Mutating a nanobody against a Bacteroidota nucleoside 2-deoxyribosyltransferase domain-containing protein

Target sequence: MTAEKALSGLNIFNLRRKDWDNSWTQSIDNEQFCEQVNWELDAMEKADIILLFLSGESKSPISMMELGLFADSGKLMVCCEAGFWRKGNIDIVCKRKGIPQFQILSDLTSAVISDLNSRVIR

Starting nanobody, numbered sequentially rather than by an antibody scheme: EVQLVESGGGVVQPGGSLRLSCVASRIDFRSNGMAWYRQTPGNQRDWLATIMSVGIPAYADSVKGRFTVSRDNAKNTVYLQMNSLRPEDTALYYCRDQRHDYWGQGTLVTVSS

Predicted starting complex, target first:
């Protein structure tokens, strides 16, 4: 249950990136790569909520960088699986910054769905 | 300078309720996430709840179902409604904004017969 959509003015960006997932040369000199990266950063800046998932089976260095870029935004919700190689760092940063953490992804999505439902009553 | 003033603490019997308030000044309250923590002597502050800038609440497992966080942007205030209080909830309670490393003086909650 993760999707980007507008409901009562909310934009939700679901950041579920793996460590690597494209065949482009990953360089600022590659126009297609550059456009994709900027599109993703712009989407996160426009979003009201950023959902960030860190799989226990991945290293996810770009997602870790993006956590840092948006740590002060008030928009992050993080699910970091128990096996994630740097879970200790993620847990400490999220606790320090008051970033909501969830142990399983379904808990994160339930929190978002519960909030969206409460807005419909208004 | 950012100022966070917690209030509403007191002495309550087990099973009782309290509502804490935190008034924030000198921040753009509407754009900030706000969080509640508590601390017992000799321990680090424990995160309890966050209310995101857009109003989504999130809770630590230890308080889920018993505590409710909310915000009133017109009053620059965040609240923590604490129900079904237990002796282990005895602590100094703090609010914090997500963007800054500021702590108030806290408000003491004592749960005892």
């Amino acid at each position: 249950m993760t999707a980007e959509k507008a409901l009562s003015g909310l934009n939700i960006f679901n950041l579920r990136r793996k460590d690597w997932d494209n065949s482009w040369t990953q360089s600022i000199d590659n126009e297609q790569f550059c456009e994709q990266v900027n599109w993703e950063l712009d989407a996160m800046e426009k979003a009201d909520i950023i959902l960030l998932f860190l799989s226990g089976e991945s290293k996810s260095p770009i997602s870790m960088m993006e956590l840092g870029l948006f740590a002060d935004s008030g928009k992050l919700m993080v699910c970091c699986e128990a096996g994630f190689w740097r879970k200790g760092n993620i847990d400490i940063v999220c606790k320090r910054k008051g970033i909501p953490q969830f142990q399983i992804l379904s808990d994160l999505t339930s929190a978002v769905i519960s909030d969206l439902n409460s807005r419909v009553i208004r | 300078e950012v100022q966070l003033v917690e209030s509403g603490g007191g002495v309550v019997q087990p099973g009782g309720s309290l509502r804490l308030s935190c008034v924030a000044s000198r921040i753009d309250f509407r754009s900030n996430g706000m969080a509640w923590y508590r601390q017992t002597p000799g321990n680090q502050r424990d995160w309890l709840a966050t209310i995101m800038s857009v109003g989504i609440p999130a809770y630590a497992d230890s308080v889920k179902g018993r505590f409710t966080v909310s915000r009133d942007n017109a009053k620059n205030t965040v609240y923590l409604q604490m129900n079904s209080l237990r002796p282990e909830d005895t602590a100094l309670y703090y609010c914090r904004d997500q963007r800054h490393d500021y702590w108030g003086q806290g408000t003491l909650v004592t749960v005892s017969s």

All structures and binding effects here come from computation, not experiment.

The first round combined Ala58Asn + Arg99Asn. The nanobody's Ala58, in CDR2, rested on target Pro100, while Arg99, in CDR3, lay against target Asp72. With both mutations in place, the nanobody was predicted to bind more loosely. It had no reliable pose, so neither mutation could be singled out, and the starting design remained the template.

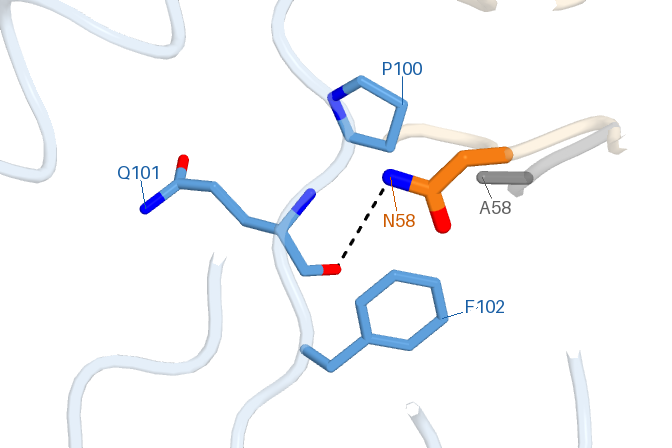
Ala58Asn near target Pro100, Gln101 and Phe102, with the old side chain gray, the new one orange and the target's residues blue. Dashes in these pictures mark polar contacts in a single prediction; the description keeps to bonds found in a majority of the models.

Next came Thr50Asn in CDR2. The threonine donated a hydrogen bond to the backbone of target Gly98 and packed against target Pro100. The mutation seemed to diminish predicted affinity sharply, and the complex could not be modelled with confidence. Asparagine can also hydrogen bond, but it probably lacked the reach and branched shape to make both contacts at once.

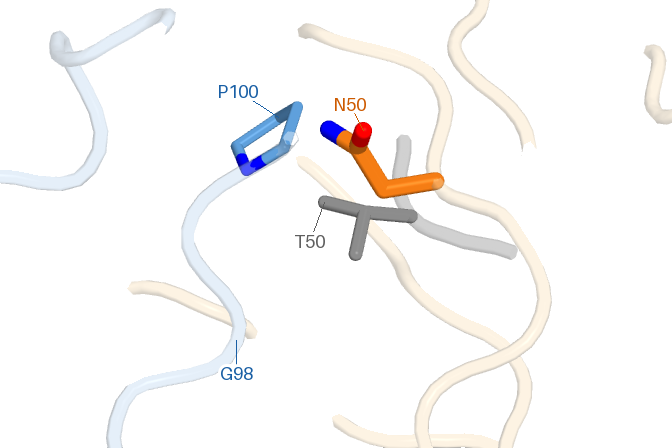
Thr50Asn beside target Gly98 and Pro100.

Val54His changed a CDR2 residue whose side chain sat on target Ile49 and whose backbone hydrogen bonded to target Arg119. For this mutation, the model expected binding to fall. No dependable pose emerged, but a larger, polar ring plausibly suited the isoleucine less well than valine did.

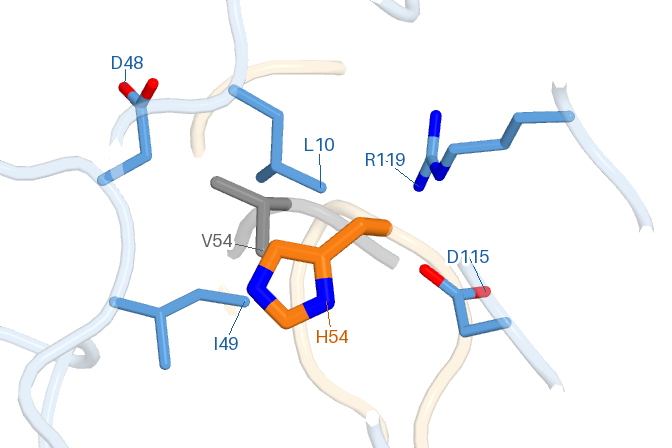
Val54His among target Leu10, Asp48, Ile49, Asp115 and Arg119.

Pro57Arg replaced a CDR2 proline that made no lasting contact with the target. Once it was adopted, the nanobody bound more tightly in the prediction, and this variant became the template. Arg57 formed a salt bridge with Asp115 on a target helix, and the nanobody's Gln98 gained packing against target Gly74. The likely benefit was a long, positive side chain reaching an acid that proline could not engage.

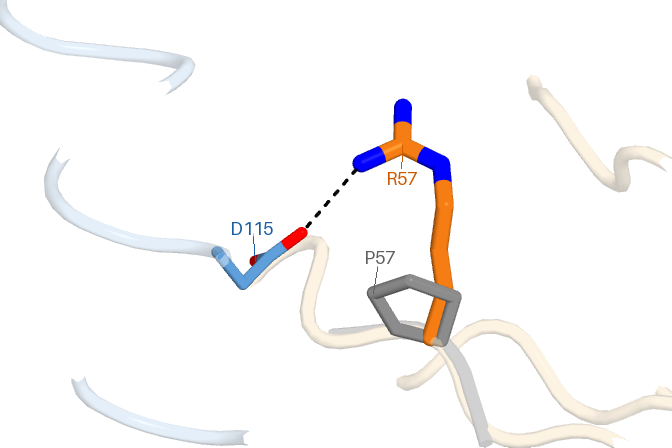
Pro57Arg with target Asp115.

Thr50Phe put an aromatic ring in place of the threonine that touched target Gly98 and Pro100. Affinity appeared to drop steeply in the model, which found no convincing pose. Rings often stack well on proline, but this one removed the hydroxyl and was probably too large for the space.

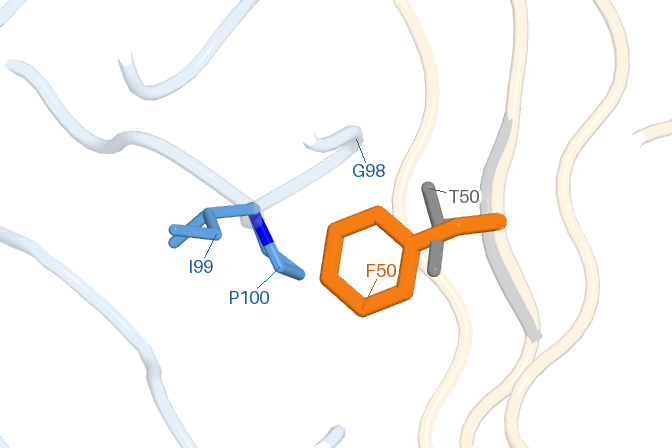
Thr50Phe laid onto the template's pose, with target Gly98, Ile99 and Pro100.

Arg30Lys exchanged one basic residue for another at a CDR1 position with no steady target contact. Here the model expected binding to hold. The lysine likewise found no partner, and although the nanobody's Gln98 lost its packing on target Gly74, that seemed to matter little. The template kept Arg30.

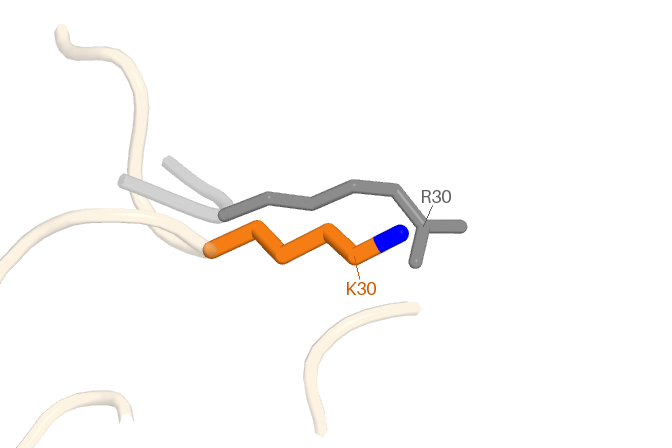
Arg30Lys, with no target residue near enough to draw.

Thr50Trp brought the largest side chain to the position facing target Gly98 and Pro100. With tryptophan there, predicted binding was far looser and the pose was uncertain. Taken with asparagine and phenylalanine, this suggested a snug site that needed threonine's particular size and hydrogen-bonding geometry.

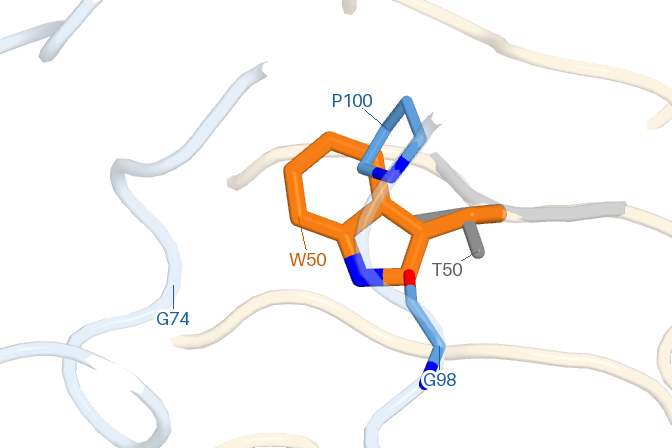
Thr50Trp superimposed on the template's pose, with target Gly74, Gly98 and Pro100.

Gln98Thr shortened a CDR3 residue that packed on target Gly74 and hydrogen bonded to the backbone of target Gly98. The mutation seemed to leave computed affinity intact. Threonine only grazed target Asp72, Gly74, Lys97 and Gly98, so the glutamine's contacts were apparently dispensable. It was not carried forward.

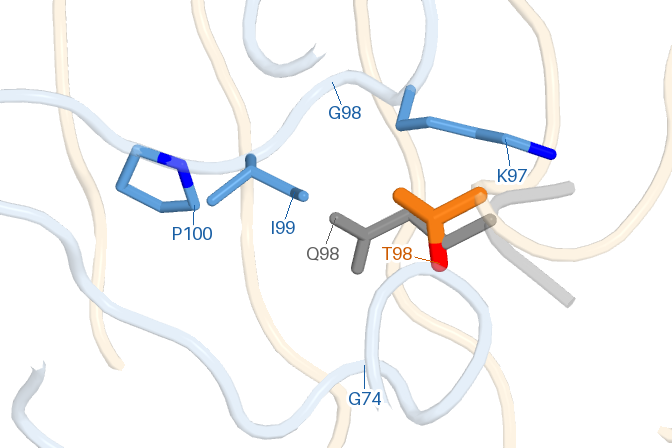
Gln98Thr near target Gly74, Lys97, Gly98, Ile99 and Pro100.

Arg96Glu reversed a charge in CDR3. The nanobody's arginine hydrogen bonded to the backbone of target Lys97, while lying close to that lysine's positive charge. For the glutamate, the model expected binding to fall a long way, and it gave no trustworthy pose. Charge alone would have argued for the swap. The arginine's bond to the backbone may have counted for more, since glutamate cannot donate a hydrogen bond to a carbonyl.

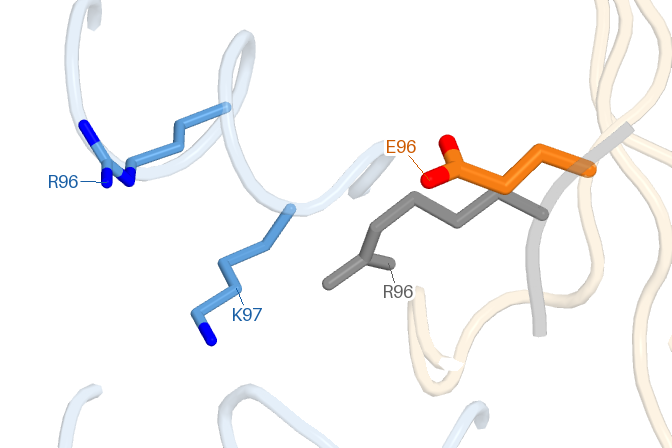
Arg96Glu facing the target's Arg96 and Lys97.

Arg99Gly removed a CDR3 side chain that, in this template, only brushed target Asp72 and Ser73. Without it, the nanobody was predicted to bind as before. Glycine stayed in faint contact with Asp72, while the nanobody's Arg96 gained a hydrogen bond to the backbone of the target's own Arg96, bringing their like charges close. The nanobody's Asp101 formed a salt bridge with that same target arginine. These shifts brought no net gain, and the template stood.

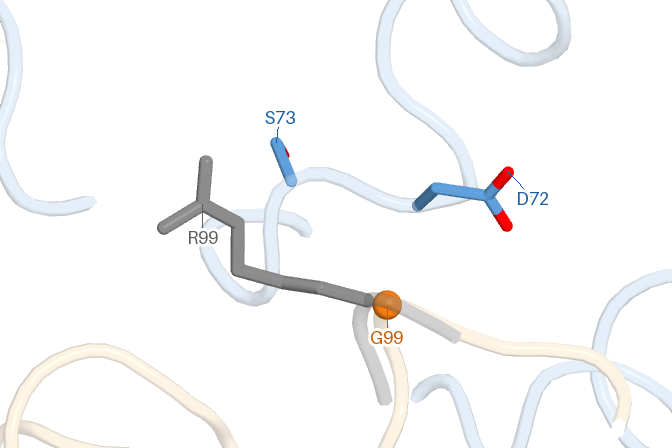
Arg99Gly beside target Asp72 and Ser73.

Arg99Thr placed a small polar residue at the same spot next to target Asp72 and Ser73. It appeared to preserve predicted affinity and was not kept. Threonine hardly reached Asp72, and with three such different residues tolerated, this side chain probably contributed little.

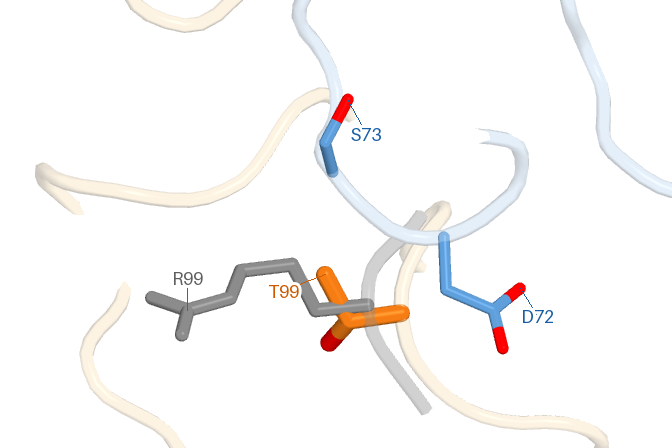
Arg99Thr beside target Asp72 and Ser73.

Met52Leu altered a CDR2 residue that packed against target Lys75 and Met77. For leucine, the model expected binding to rise, and the variant became the template. Leu52 kept both contacts and added target Gly74, to which the nanobody's Ser53 now hydrogen bonded through both backbone and side chain. Framework Arg45 gained a backbone hydrogen bond to target Lys95. In CDR3, Arg96 no longer crowded the charge of target Lys97, and Gln98 stopped packing on Gly74. The branched, less flexible leucine may have seated CDR2 more closely on this target loop.

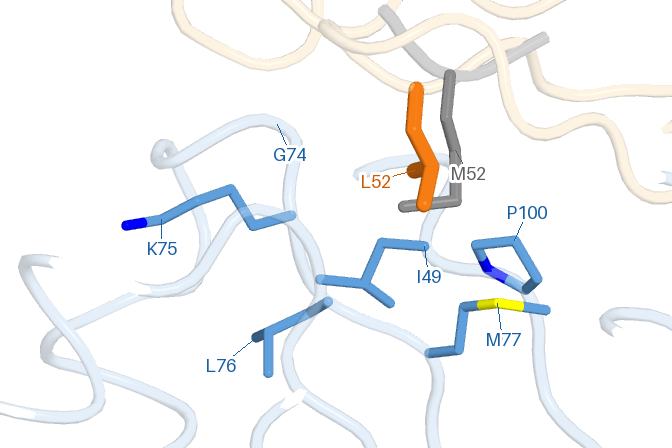
Met52Leu among target Ile49, Gly74, Lys75, Leu76, Met77 and Pro100.

The following round paired Ser31Asn + Ser53Ala. Ser31, in CDR1, skimmed target Ser73, and Ser53 made its two hydrogen bonds to target Gly74. With the pair installed, modelled binding was about the same, so the template was unchanged. Asn31 stayed marginal, and Ala53 lost the hydroxyl's bond but kept the one between backbones, which was probably the more useful of the two.

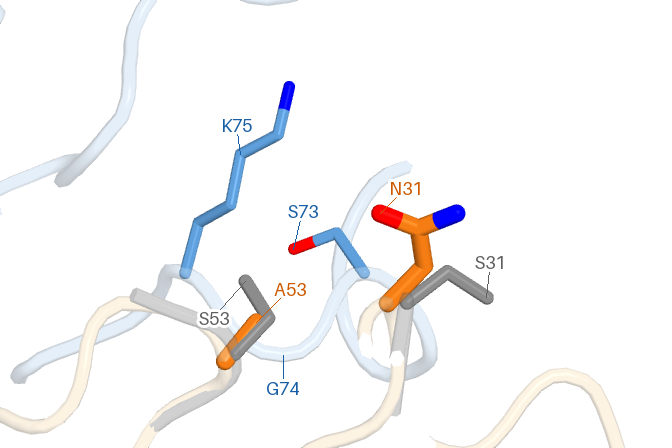
Ser31Asn + Ser53Ala near target Ser73, Gly74 and Lys75.

Ile56Asp changed a CDR2 residue nestled against target Leu10, Ile49, Asp115 and Leu116. The mutation seemed to cut predicted affinity severely, leaving no credible pose. Aspartate would have pushed a charge into a largely hydrophobic patch, next to another acid, which probably accounted for the loss.

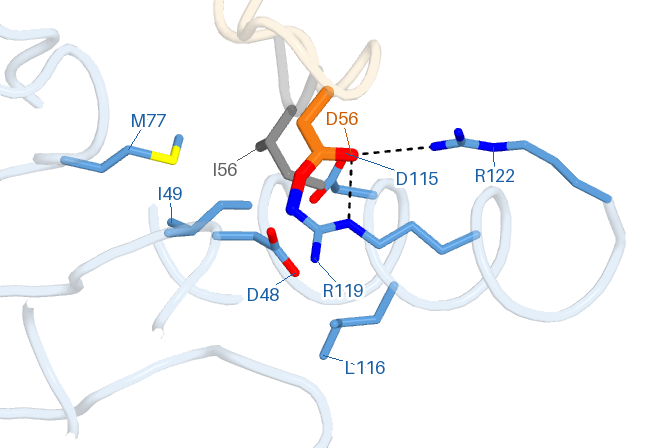
Ile56Asp among target Asp48, Ile49, Met77, Asp115, Leu116, Arg119 and Arg122.

In Ala58Asn + Arg96Phe, the alanine had been resting on target Pro100, and the arginine had been hydrogen bonding to the backbone of target Arg96, close to its like charge. For this pair, the model expected binding to weaken. Asn58 still packed on Pro100, Phe96 leaned on target Lys97, and Arg57 gained a backbone hydrogen bond to target Asp115. However, CDR3 lost the bond from position 96, the contacts Arg99 had been making with target Asp72, and Asp101's salt bridge to target Arg96. A loosened CDR3 was a plausible cause, though Asn58 had now appeared in two unfavorable pairs and could not be cleared.

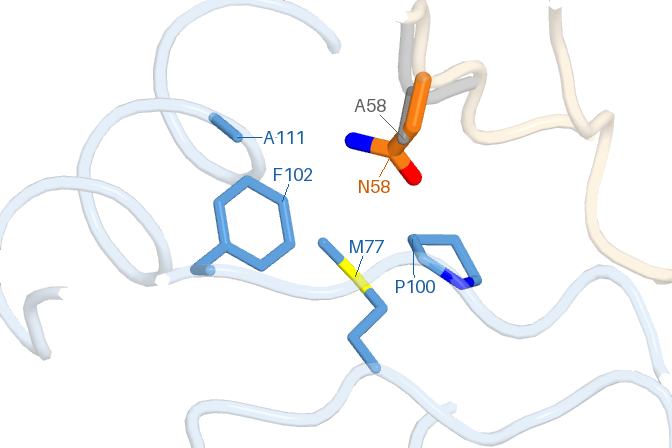
Ala58Asn near target Met77, Pro100, Phe102 and Ala111.

Thr50Gly + Ser53Arg changed both the threonine on target Gly98 and Pro100 and the serine bonded to target Gly74. Once both were introduced, the nanobody was predicted to bind far more loosely. Gly50 made no steady contact, although the nanobody's Trp47 and Leu52 picked up packing on Gly98 and Pro100, respectively. Arg53 kept the backbone bond to Gly74 but pressed against the positive target Lys75. Either the missing threonine or the repulsion could have been responsible.

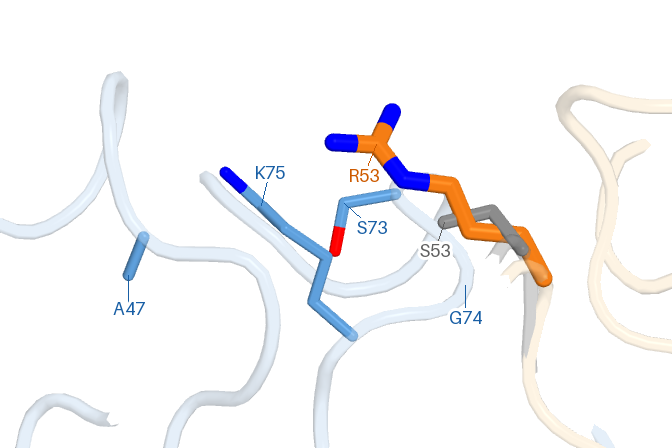
Ser53Arg near target Ala47, Ser73, Gly74 and Lys75.

Ser31Asn + Asn32Thr changed neighbors in CDR1, where the serine lightly touched target Ser73 and the asparagine had no stable contact. The pair seemed to enhance predicted affinity and was carried forward. Asn31 still only skimmed Ser73, and Thr32 just reached target Gly74, so the contacts did not explain the gain. Neither mutation was tried alone.

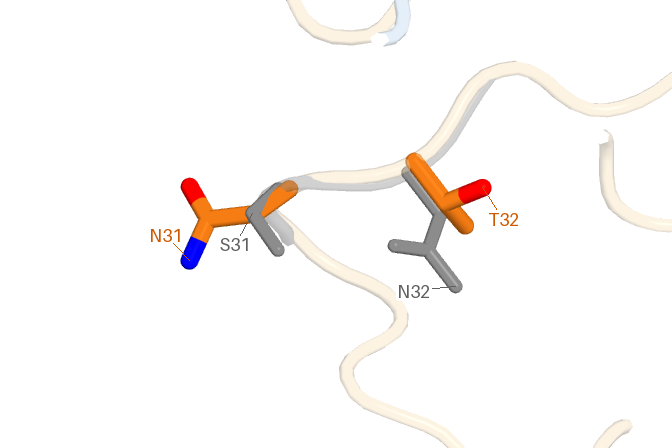
Ser31Asn + Asn32Thr, with no target residue close enough to show.

The best design overall carried Ser31Asn + Asn32Thr + Met52Leu + Pro57Arg. It was predicted to bind far better than the starting nanobody, with moderate confidence in the modelled interface.

Final sequence: EVQLVESGGGVVQPGGSLRLSCVASRIDFRNTGMAWYRQTPGNQRDWLATILSVGIRAYADSVKGRFTVSRDNAKNTVYLQMNSLRPEDTALYYCRDQRHDYWGQGTLVTVSS

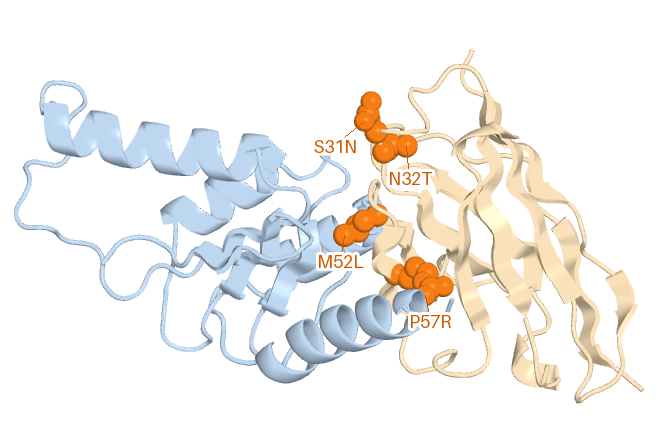
The final complex, with the target pale blue, the nanobody pale orange and the side chains that differ from the start as orange spheres.

Against this target, the predictions favored a closely fitted CDR2. They preferred threonine at nanobody position 50 for target Gly98 and Pro100, leucine at 52 against target Gly74, Lys75 and Met77, and the aliphatic Val54 and Ile56 on the patch around target Ile49. Arginine at 57 supplied a partner for target Asp115, while position 53 seemed to need mainly its backbone. Outside CDR2, the nanobody's Arg96 and framework Tyr37 hydrogen bonded to the backbone of the target's Lys95 to Gly98 stretch, though Tyr37 was never varied. Asn31 with Thr32 was favored for unclear reasons, and positions 30, 98 and 99 tolerated the single mutations tried. The predictions argued against asparagine or aromatic rings at 50, histidine at 54, and acids at 56 or 96, even where the target's nearby positive charges seemed to invite one.